Interface mutations in a minibinder against protease synthase and sporulation negative regulatory protein PAI 1

The starting design was an 81-residue minibinder that laid a four-stranded sheet against PAI 1 from Blautia. All structures and outcomes described here were computed by structure prediction, and none was measured.

Target sequence: MNADITIRELTAEDYSEVSQGYQRLHKLHVEGRADIYKDMEQPLSLEEYVSMVQSREYITLAAESKEMFAGFLIAQRRTTPENPMLQRNTYFYIDALYVSDSYRRRGIGRALYTYLSGLAEEEKCSRIDLKVWDFNKDAVSFYKNMGFQMQCYNMEKRIKK

Starting binder sequence: SRRRGEVKIFFPDLPDGTFILVPIPLPQGGVRLYYYFFDSALDQLLRLDEAEFEEHRAIIGADLEAALARTARDAEEANRQ

Predicted structure:
């Protein structure tokens, strides 16, 4: 029997936990592409965080297990711009999904994503989008298991100096 | 203690996968439940429509019914803020 996982909205009081998660996520990107990402102790400022939590354009979720903070998910509500070549769609874009190391493989990420998926259904979104770097194999595997498929390729060719 | 909009996700394990019951609070009050199944053999999250869910409900029995009732009750309490 799985224990309950509590999903709630993030608040300003969660900044310390979310900031630590952003730092860990940023460090992963620096390790994968130091030519693009600079090392940075505080990639998410308090001011940026409070702005997201207070915005109706953001979906900001915490997961708790046994009354302990276990992870978070931050997404944006988006609508395709008015453009005669484009269909009008409403969708979510996942900015960050983080599960603390102590709670890995306990279903926290799955609970956070599945809640977002239910919210997308209720809001009649056509899809959920995200971007994941190819080097992040664990995240790629996780999202494939959640039913994500490749939308497009963002490709590069490095130029030697 | 519970806060406004706080919900519990209850996901009973079965031999072939895990149900995930997602209560979404409605603006006018109340909740709507969405049903998912994580299939262990496929390693895939599946969205269940009502008919598919009812087939699983008929097989699974009292433990799922208790989980559904608890999930709905807890979500209604959280939504009444």
């Amino acid at each position: 029997m799985n224990a309950d996982i509590t999903i709630r909205e993030l608040t300003a009081e969660d900044y310390s936990e979310v900031s630590q998660g952003y730092q860990r996520l940023h460090k992963l990107h620096v390790e994968g592409r130091a030519d693009i990402y600079k090392d940075m102790e505080q990639p998410l400022s308090l001011e940026e965080y409070v702005s997201m939590v207070q915005s109706r354009e953001y979906i900001t979720l915490a997961a708790e297990s046994k009354e302990m903070f276990a992870g978070f998910l931050i997404a944006q509500r988006r609508t395709t711009p008015e453009n005669p070549m484009l269909q009008r769609n409403t969708y979510f874009y996942i900015d960050a999904l983080y599960v603390s190391d102590s709670y890995r493989r306990r279903g926290i990420g799955r609970a956070l994503y599945t809640y977002l998926s239910g919210l997308a259904e209720e809001e009649k979104c056509s899809r959920i989008d995200l971007k994941v770097w190819d080097f992040n194999k664990d995240a790629v595997s996780f999202y494939k298991n959640m039913g994500f498929q490749m939308q497009c390729y963002n490709m590069e060719k490095r130029i030697k100096k | 203690s519970r806060r406004r909009g706080e919900v519990k996700i209850f996901f009973p394990d079965l031999p072939d996968g895990t149900f995930i019951l997602v209560p979404i609070p409605l603006p006018q009050g109340g909740v709507r439940l969405y049903y998912y199944f994580f299939d262990s053999a496929l390693d895939q999250l599946l969205r269940l429509d009502e008919a598919e869910f009812e087939e699983h409900r008929a097989i699974i029995g009292a433990d799922l019914e208790a989980a559904l009732a608890r999930t709905a009750r807890d979500a209604e309490e959280a939504n009444r803020q």

The binder's first strand paired with the target's N-terminal strand through backbone hydrogen bonds from V7 to target I7 and from I9 to target I5. Its second and third strands covered the target helix spanning R110 to E122, and its fourth reached the neighbouring helix at target N145 and M146. Each variant was made from the best design so far and compared with it.

The first variant combined F10→W, F11→L and Q44→R, and was predicted to bind better. F11, in the first strand, had touched target N2 and I5, whereas leucine lay against target I5 and A111, perhaps fitting more easily between strand and helix. W10 only grazed target D4, which F10 had contacted. In the fourth strand, R44 rested on target G147 in place of glutamine's hydrogen bond to the target K144 backbone. No single mutation could be credited, and all three were carried forward.

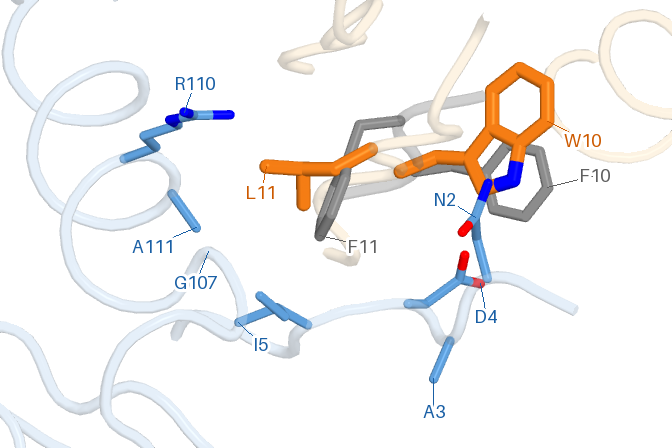
F11→L and F10→W near target N2, D4, I5 and A111, with old side chains in gray, new ones in orange and target residues in blue. Dashes in these pictures mark polar contacts in a single prediction; the description keeps to bonds found in a majority of the models.

With Y34→R, predicted affinity decreased sharply. This third-strand tyrosine had covered target G118 and E121 and hydrogen-bonded to target E122, and the variant could not be placed reliably. Although arginine complements glutamate in charge, it probably could not replace a flat ring over the helix surface exposed by glycine.

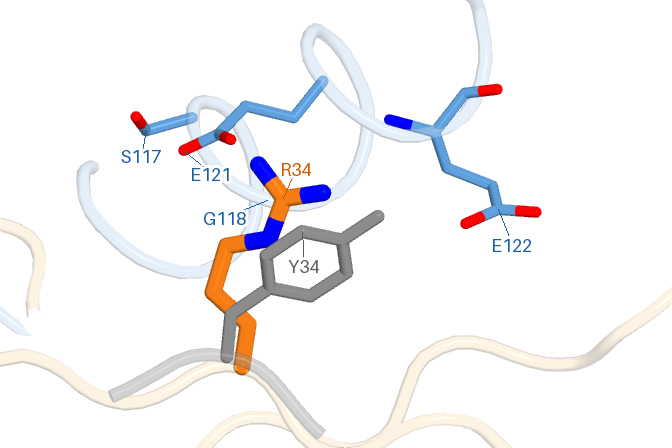
Y34→R, overlaid on the earlier pose, with target S117, G118, E121 and E122.

The combination of I20→V, L45→Q and R47→A was predicted to bind much worse and gave no dependable model of the complex. I20 had touched target T114, L45 had nestled among target Y113, T114 and M146, and R47 had formed a salt bridge with target E121. Making a nonpolar contact polar and removing a charge pair could each have been costly.

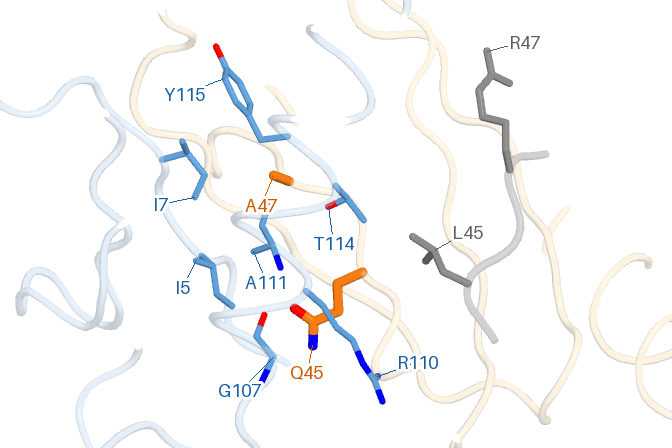
L45→Q and R47→A, overlaid on the earlier pose, in a view including target R110, A111, T114 and Y115.

D43→E left predicted affinity essentially unchanged. Both acids merely brushed target N145 from the fourth strand, so the added length gained nothing, and aspartate was retained.

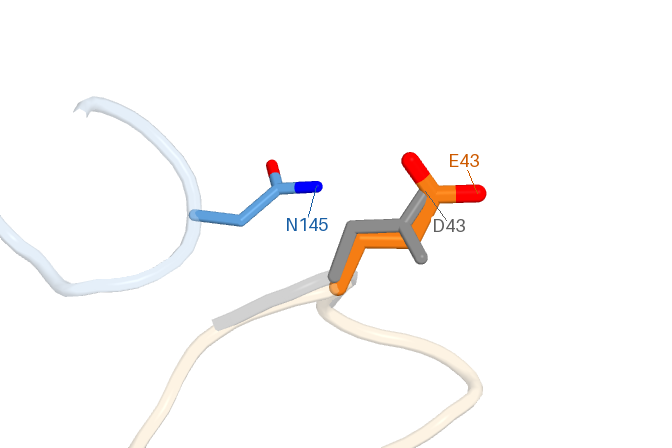
D43→E beside target N145.

A variant carrying K8→E, D13→Q and Y34→L was predicted to bind worse and was set aside. In the first strand, E8 touched target A3 instead of the acidic D4, and Q13 made no lasting contact. L34 still covered target G118 and E121 but lacked the hydrogen bond to target E122, while the binder's Y36 lost part of its hold on the helix. Either the charge reversal or the loss of the ring may have been responsible.

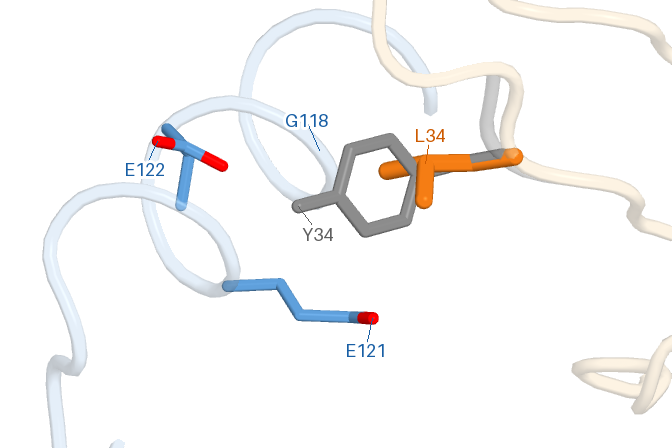
Y34→L with target G118, E121 and E122.

Y36→Q caused a large decrease in predicted affinity, leaving the binder's position uncertain. From the third strand, tyrosine had lain against target T114 and S117 and hydrogen-bonded to target S117, E121 and the G118 backbone. Glutamine can also form hydrogen bonds, but presumably lacked the reach and broad surface to do both jobs.

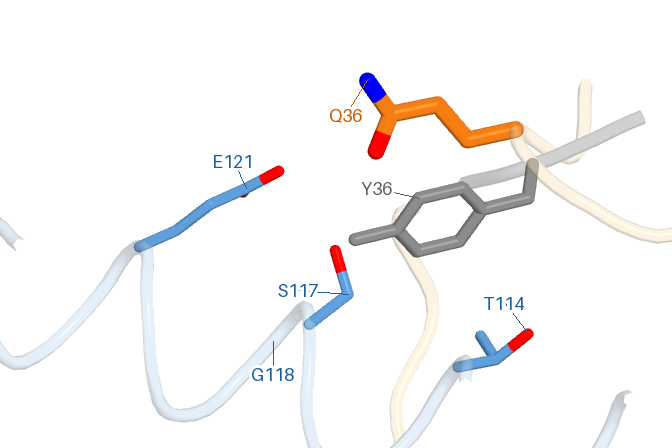
Y36→Q with target T114, S117, G118 and E121.

After P12→N, the binder was predicted to bind much better. Asparagine settled against target N2, which proline had scarcely reached, and new backbone hydrogen bonds joined L11 to target A3 and D13 to target M1. Proline lacks an amide hydrogen and restricts the backbone, so its removal probably let the first strand pair all the way to the target's N-terminus. This became the best design so far.

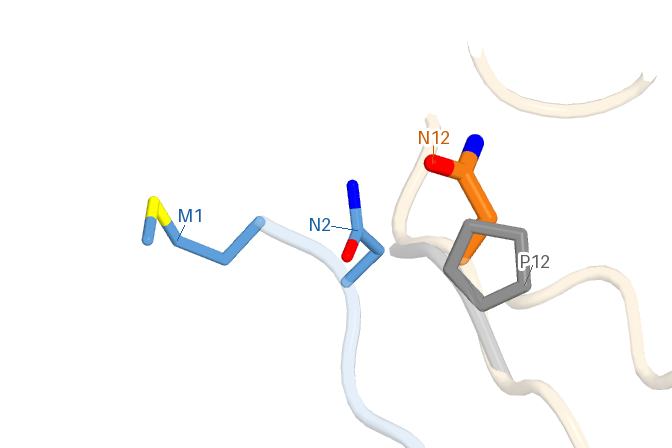
P12→N beside target M1 and N2.

Predicted affinity decreased with D13→Y, P25→I and R32→Y, which were not kept. Y13 preserved the backbone bond to target M1 and added side-chain contact with it. However, I25 in the second strand lost proline's contact with target Y115, and Y32 in the third could not reproduce arginine's salt bridge with target E122. These losses along the helix may have outweighed the gain at the terminus.

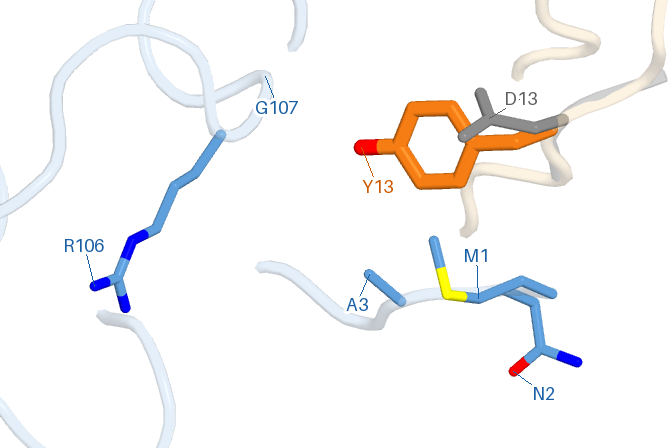
D13→Y with target M1, N2 and A3.

The variant with L11→F, R32→K and D63→T was also predicted to bind worse. F11 contacted target I5 and A111, but the backbone bonds to target A3 and M1 disappeared, suggesting that the bulkier ring disturbed strand pairing. K32 hardly reached target E122 despite its positive charge, and T63, in the binder's second helix, lost aspartate's hydrogen bond to target N2.

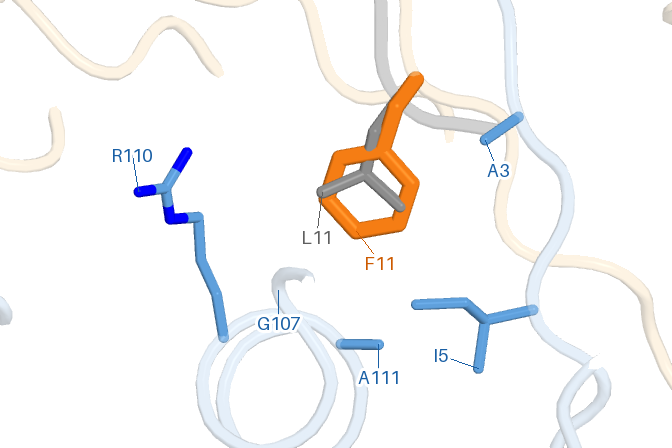
L11→F with target A3, I5 and A111.

G5→R made no appreciable difference to predicted affinity and was not adopted. Glycine, in the binder's N-terminal loop, had skimmed target I7 and Y115, and arginine likewise only grazed target I7.

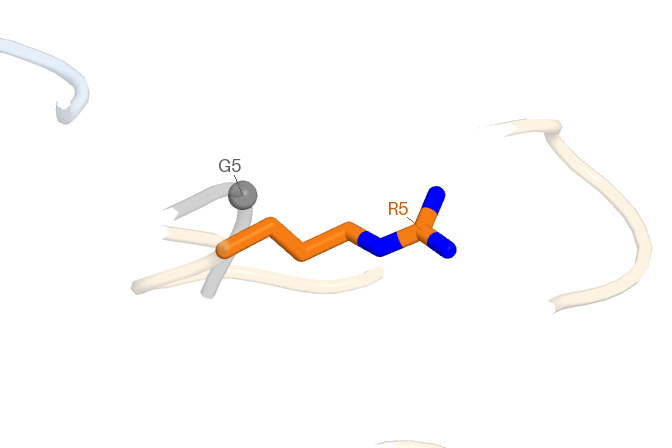
G5→R, with no target residue close enough to be drawn.

Y34→F was predicted to bind about as well, and tyrosine stayed in place. Phenylalanine still covered target G118 and E121 but gave up the hydrogen bond to target E122. Alongside the arginine and leucine variants, this suggested that the ring mattered more than its hydroxyl.

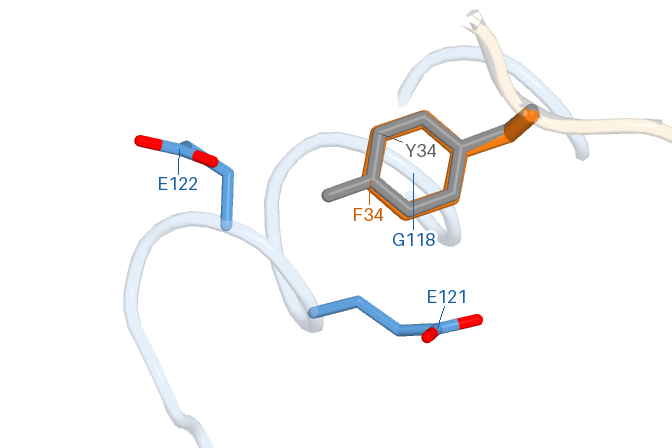
Y34→F with target G118, E121 and E122.

Together, I9→L, L45→I and D63→N decreased predicted affinity greatly. L9 kept isoleucine's contacts with target I7, A111 and Y115 and its backbone bond to target I5. I45 no longer reached target Y113, and N63 lost the hydrogen bond to target N2. Branching nearer the backbone may have suited position 45 poorly, but these modest contact changes did not fully explain so large an effect.

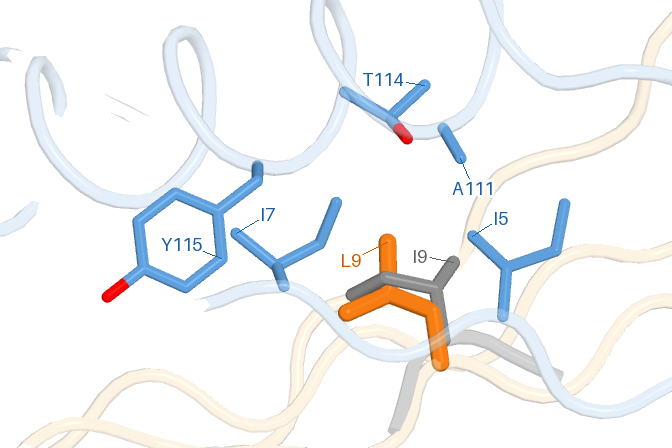
I9→L with target I5, I7, A111 and Y115.

With R3→M, predicted affinity stayed about level. The mutation removed a positive charge near target R8, but methionine found no stable partner from the N-terminal loop. Any repulsion there was apparently unimportant, and arginine remained.

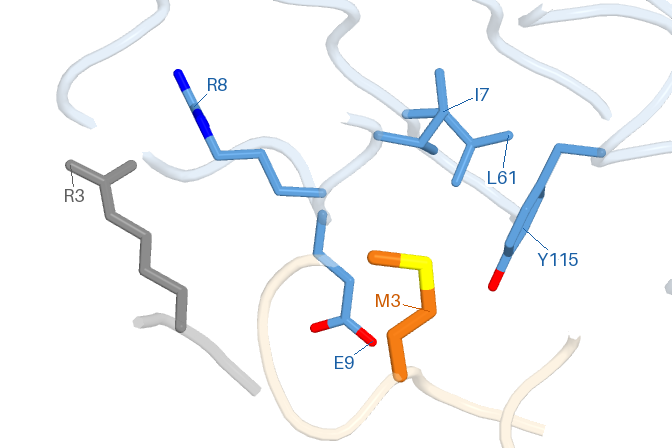
R3→M, with the old binder overlaid on the new pose, near target I7, R8 and E9.

L45→W was predicted to bind far worse. Tryptophan touched the same target residues as leucine, Y113, T114 and M146, but the backbone hydrogen bond to target N145 was lost, as was the bond from the binder's R44 to the target K144 backbone. The large ring probably propped the fourth strand away from the target.

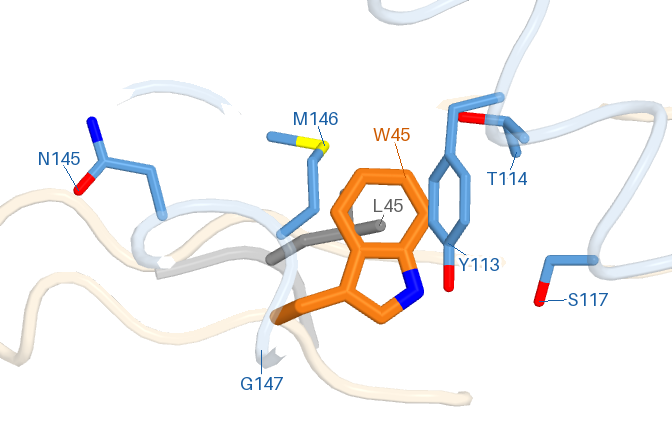
L45→W with target Y113, T114, N145 and M146.

A steep decrease in predicted affinity followed I9→Y, L11→M and R32→N. Y9 added hydrogen bonds to target T114 and to the backbone of target A111 and Y115. Meanwhile, M11 lost the backbone bond to target A3, N32 reduced the salt bridge with target E122 to a hydrogen bond, and the binder's K8 and R70 lost contacts with target D4. Tyrosine may have crowded the junction of strand and helix despite its extra bonds, although its effect was not isolated.

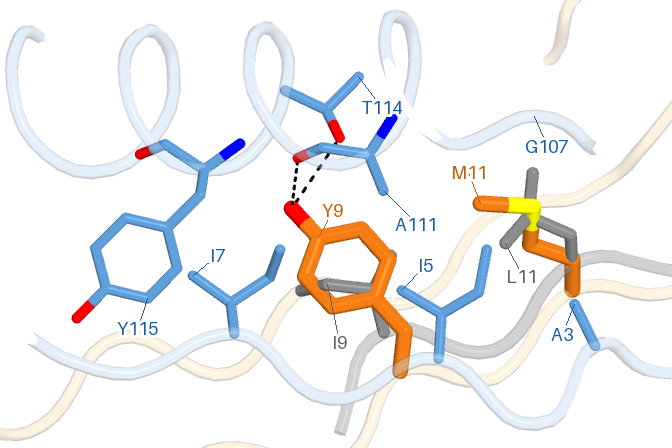
I9→Y and L11→M with target A3, I5, A111, T114 and Y115.

Predicted affinity increased with I9→V, N12→F and Y34→F. The smaller V9 kept the backbone bond to target I5 and the contact with target A111, while releasing target I7 and Y115. F12 lay against target N2 as asparagine had, and F34 again covered target G118 and E121. Target D4 gained a salt bridge with K8 and contact with W10, though it lost its salt bridge with R70. Since Y34→F alone had been neutral, the gain probably involved position 9, position 12 or both. All three mutations entered the best design so far.

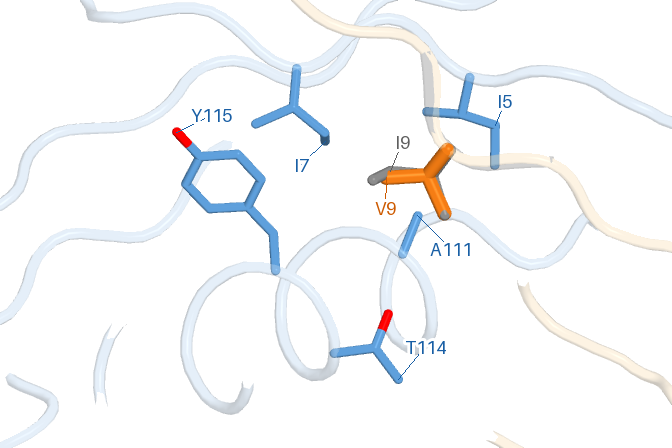
I9→V with target I5, I7, A111 and Y115.

The variant bearing E6→Q, V9→F and R47→Q was predicted to bind much worse and was discarded. Q6 retained the loop's contacts with target T6 and R8. F9 reached target I7 and Y115, but the neighbouring K8 and W10 no longer rested on target D4, again consistent with crowding. Q47 offered target E121 only a hydrogen bond in place of a salt bridge, although the binder's R32 took up a charge pair with it.

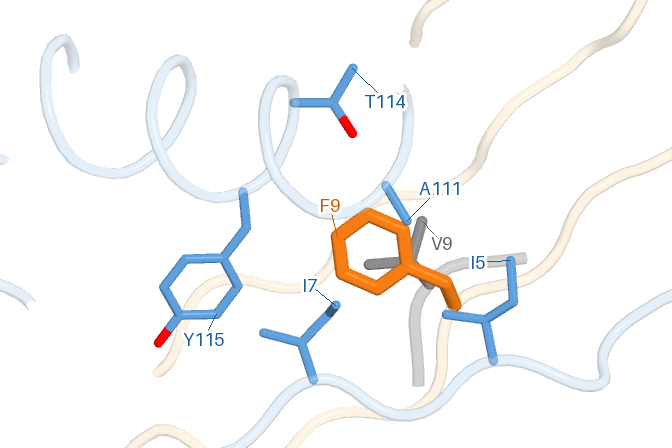
V9→F with target I5, I7, A111 and Y115.

F12→P, I24→F and D43→T brought a large decrease in predicted affinity, and no convincing complex emerged. Proline returned to the position beside target N2 where it had seemed to interrupt strand pairing. In the second strand, I24 had fitted against target Y115, G118 and L119, where a ring may have been too large. D43 had barely met target N145 and seemed the least likely cause.

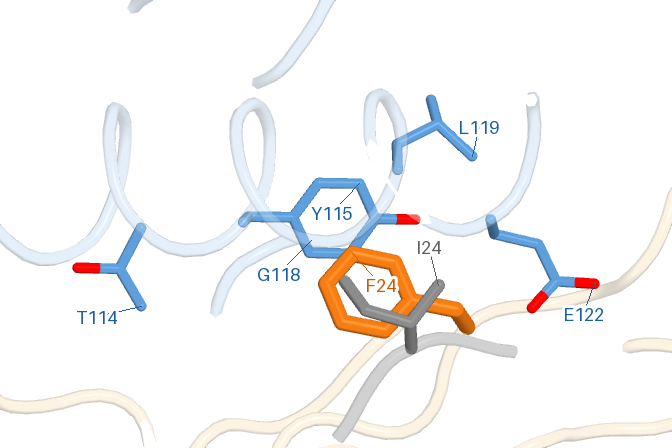
I24→F with target Y115, G118 and L119.

The best design overall was therefore the one obtained with I9→V, N12→F and Y34→F. It differed from the start by I9→V, F10→W, F11→L, P12→F, Y34→F and Q44→R, had a confidently modelled interface and was predicted to bind much better.

Final binder sequence: SRRRGEVKVWLFDLPDGTFILVPIPLPQGGVRLFYYFFDSALDRLLRLDEAEFEEHRAIIGADLEAALARTARDAEEANRQ

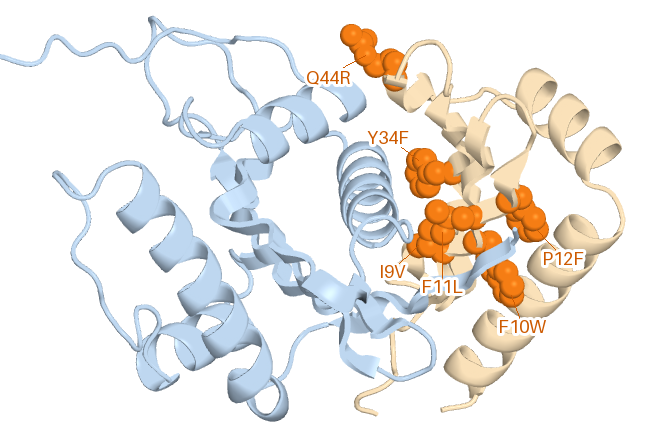
The final complex, with the target in pale blue, the binder in pale orange and side chains that differ from the start as orange spheres.

The predictions favored a binder whose first strand paired continuously with target M1 to I7, through binder positions 7, 9, 11 and 13, with no proline at 12. They favored compact aliphatic residues facing the helix, valine at 9 and leucine at 11, although these preferences came from combined mutations. Across the target helix, they favored an aromatic ring at 34 over G118, tyrosine at 36 against T114 and S117, and leucine at 45 among Y113, T114 and M146. Isoleucine at 24, and arginines at 32 and 47 paired with target E122 and E121, appeared worth keeping, though none was tested alone. The substitutions tried singly at 3, 5 and 43 mattered little. The changes to avoid were replacing the rings at 34 or 36 with flexible polar side chains and adding bulk at 45, and probably at 9, where additional contacts did not translate into higher predicted affinity.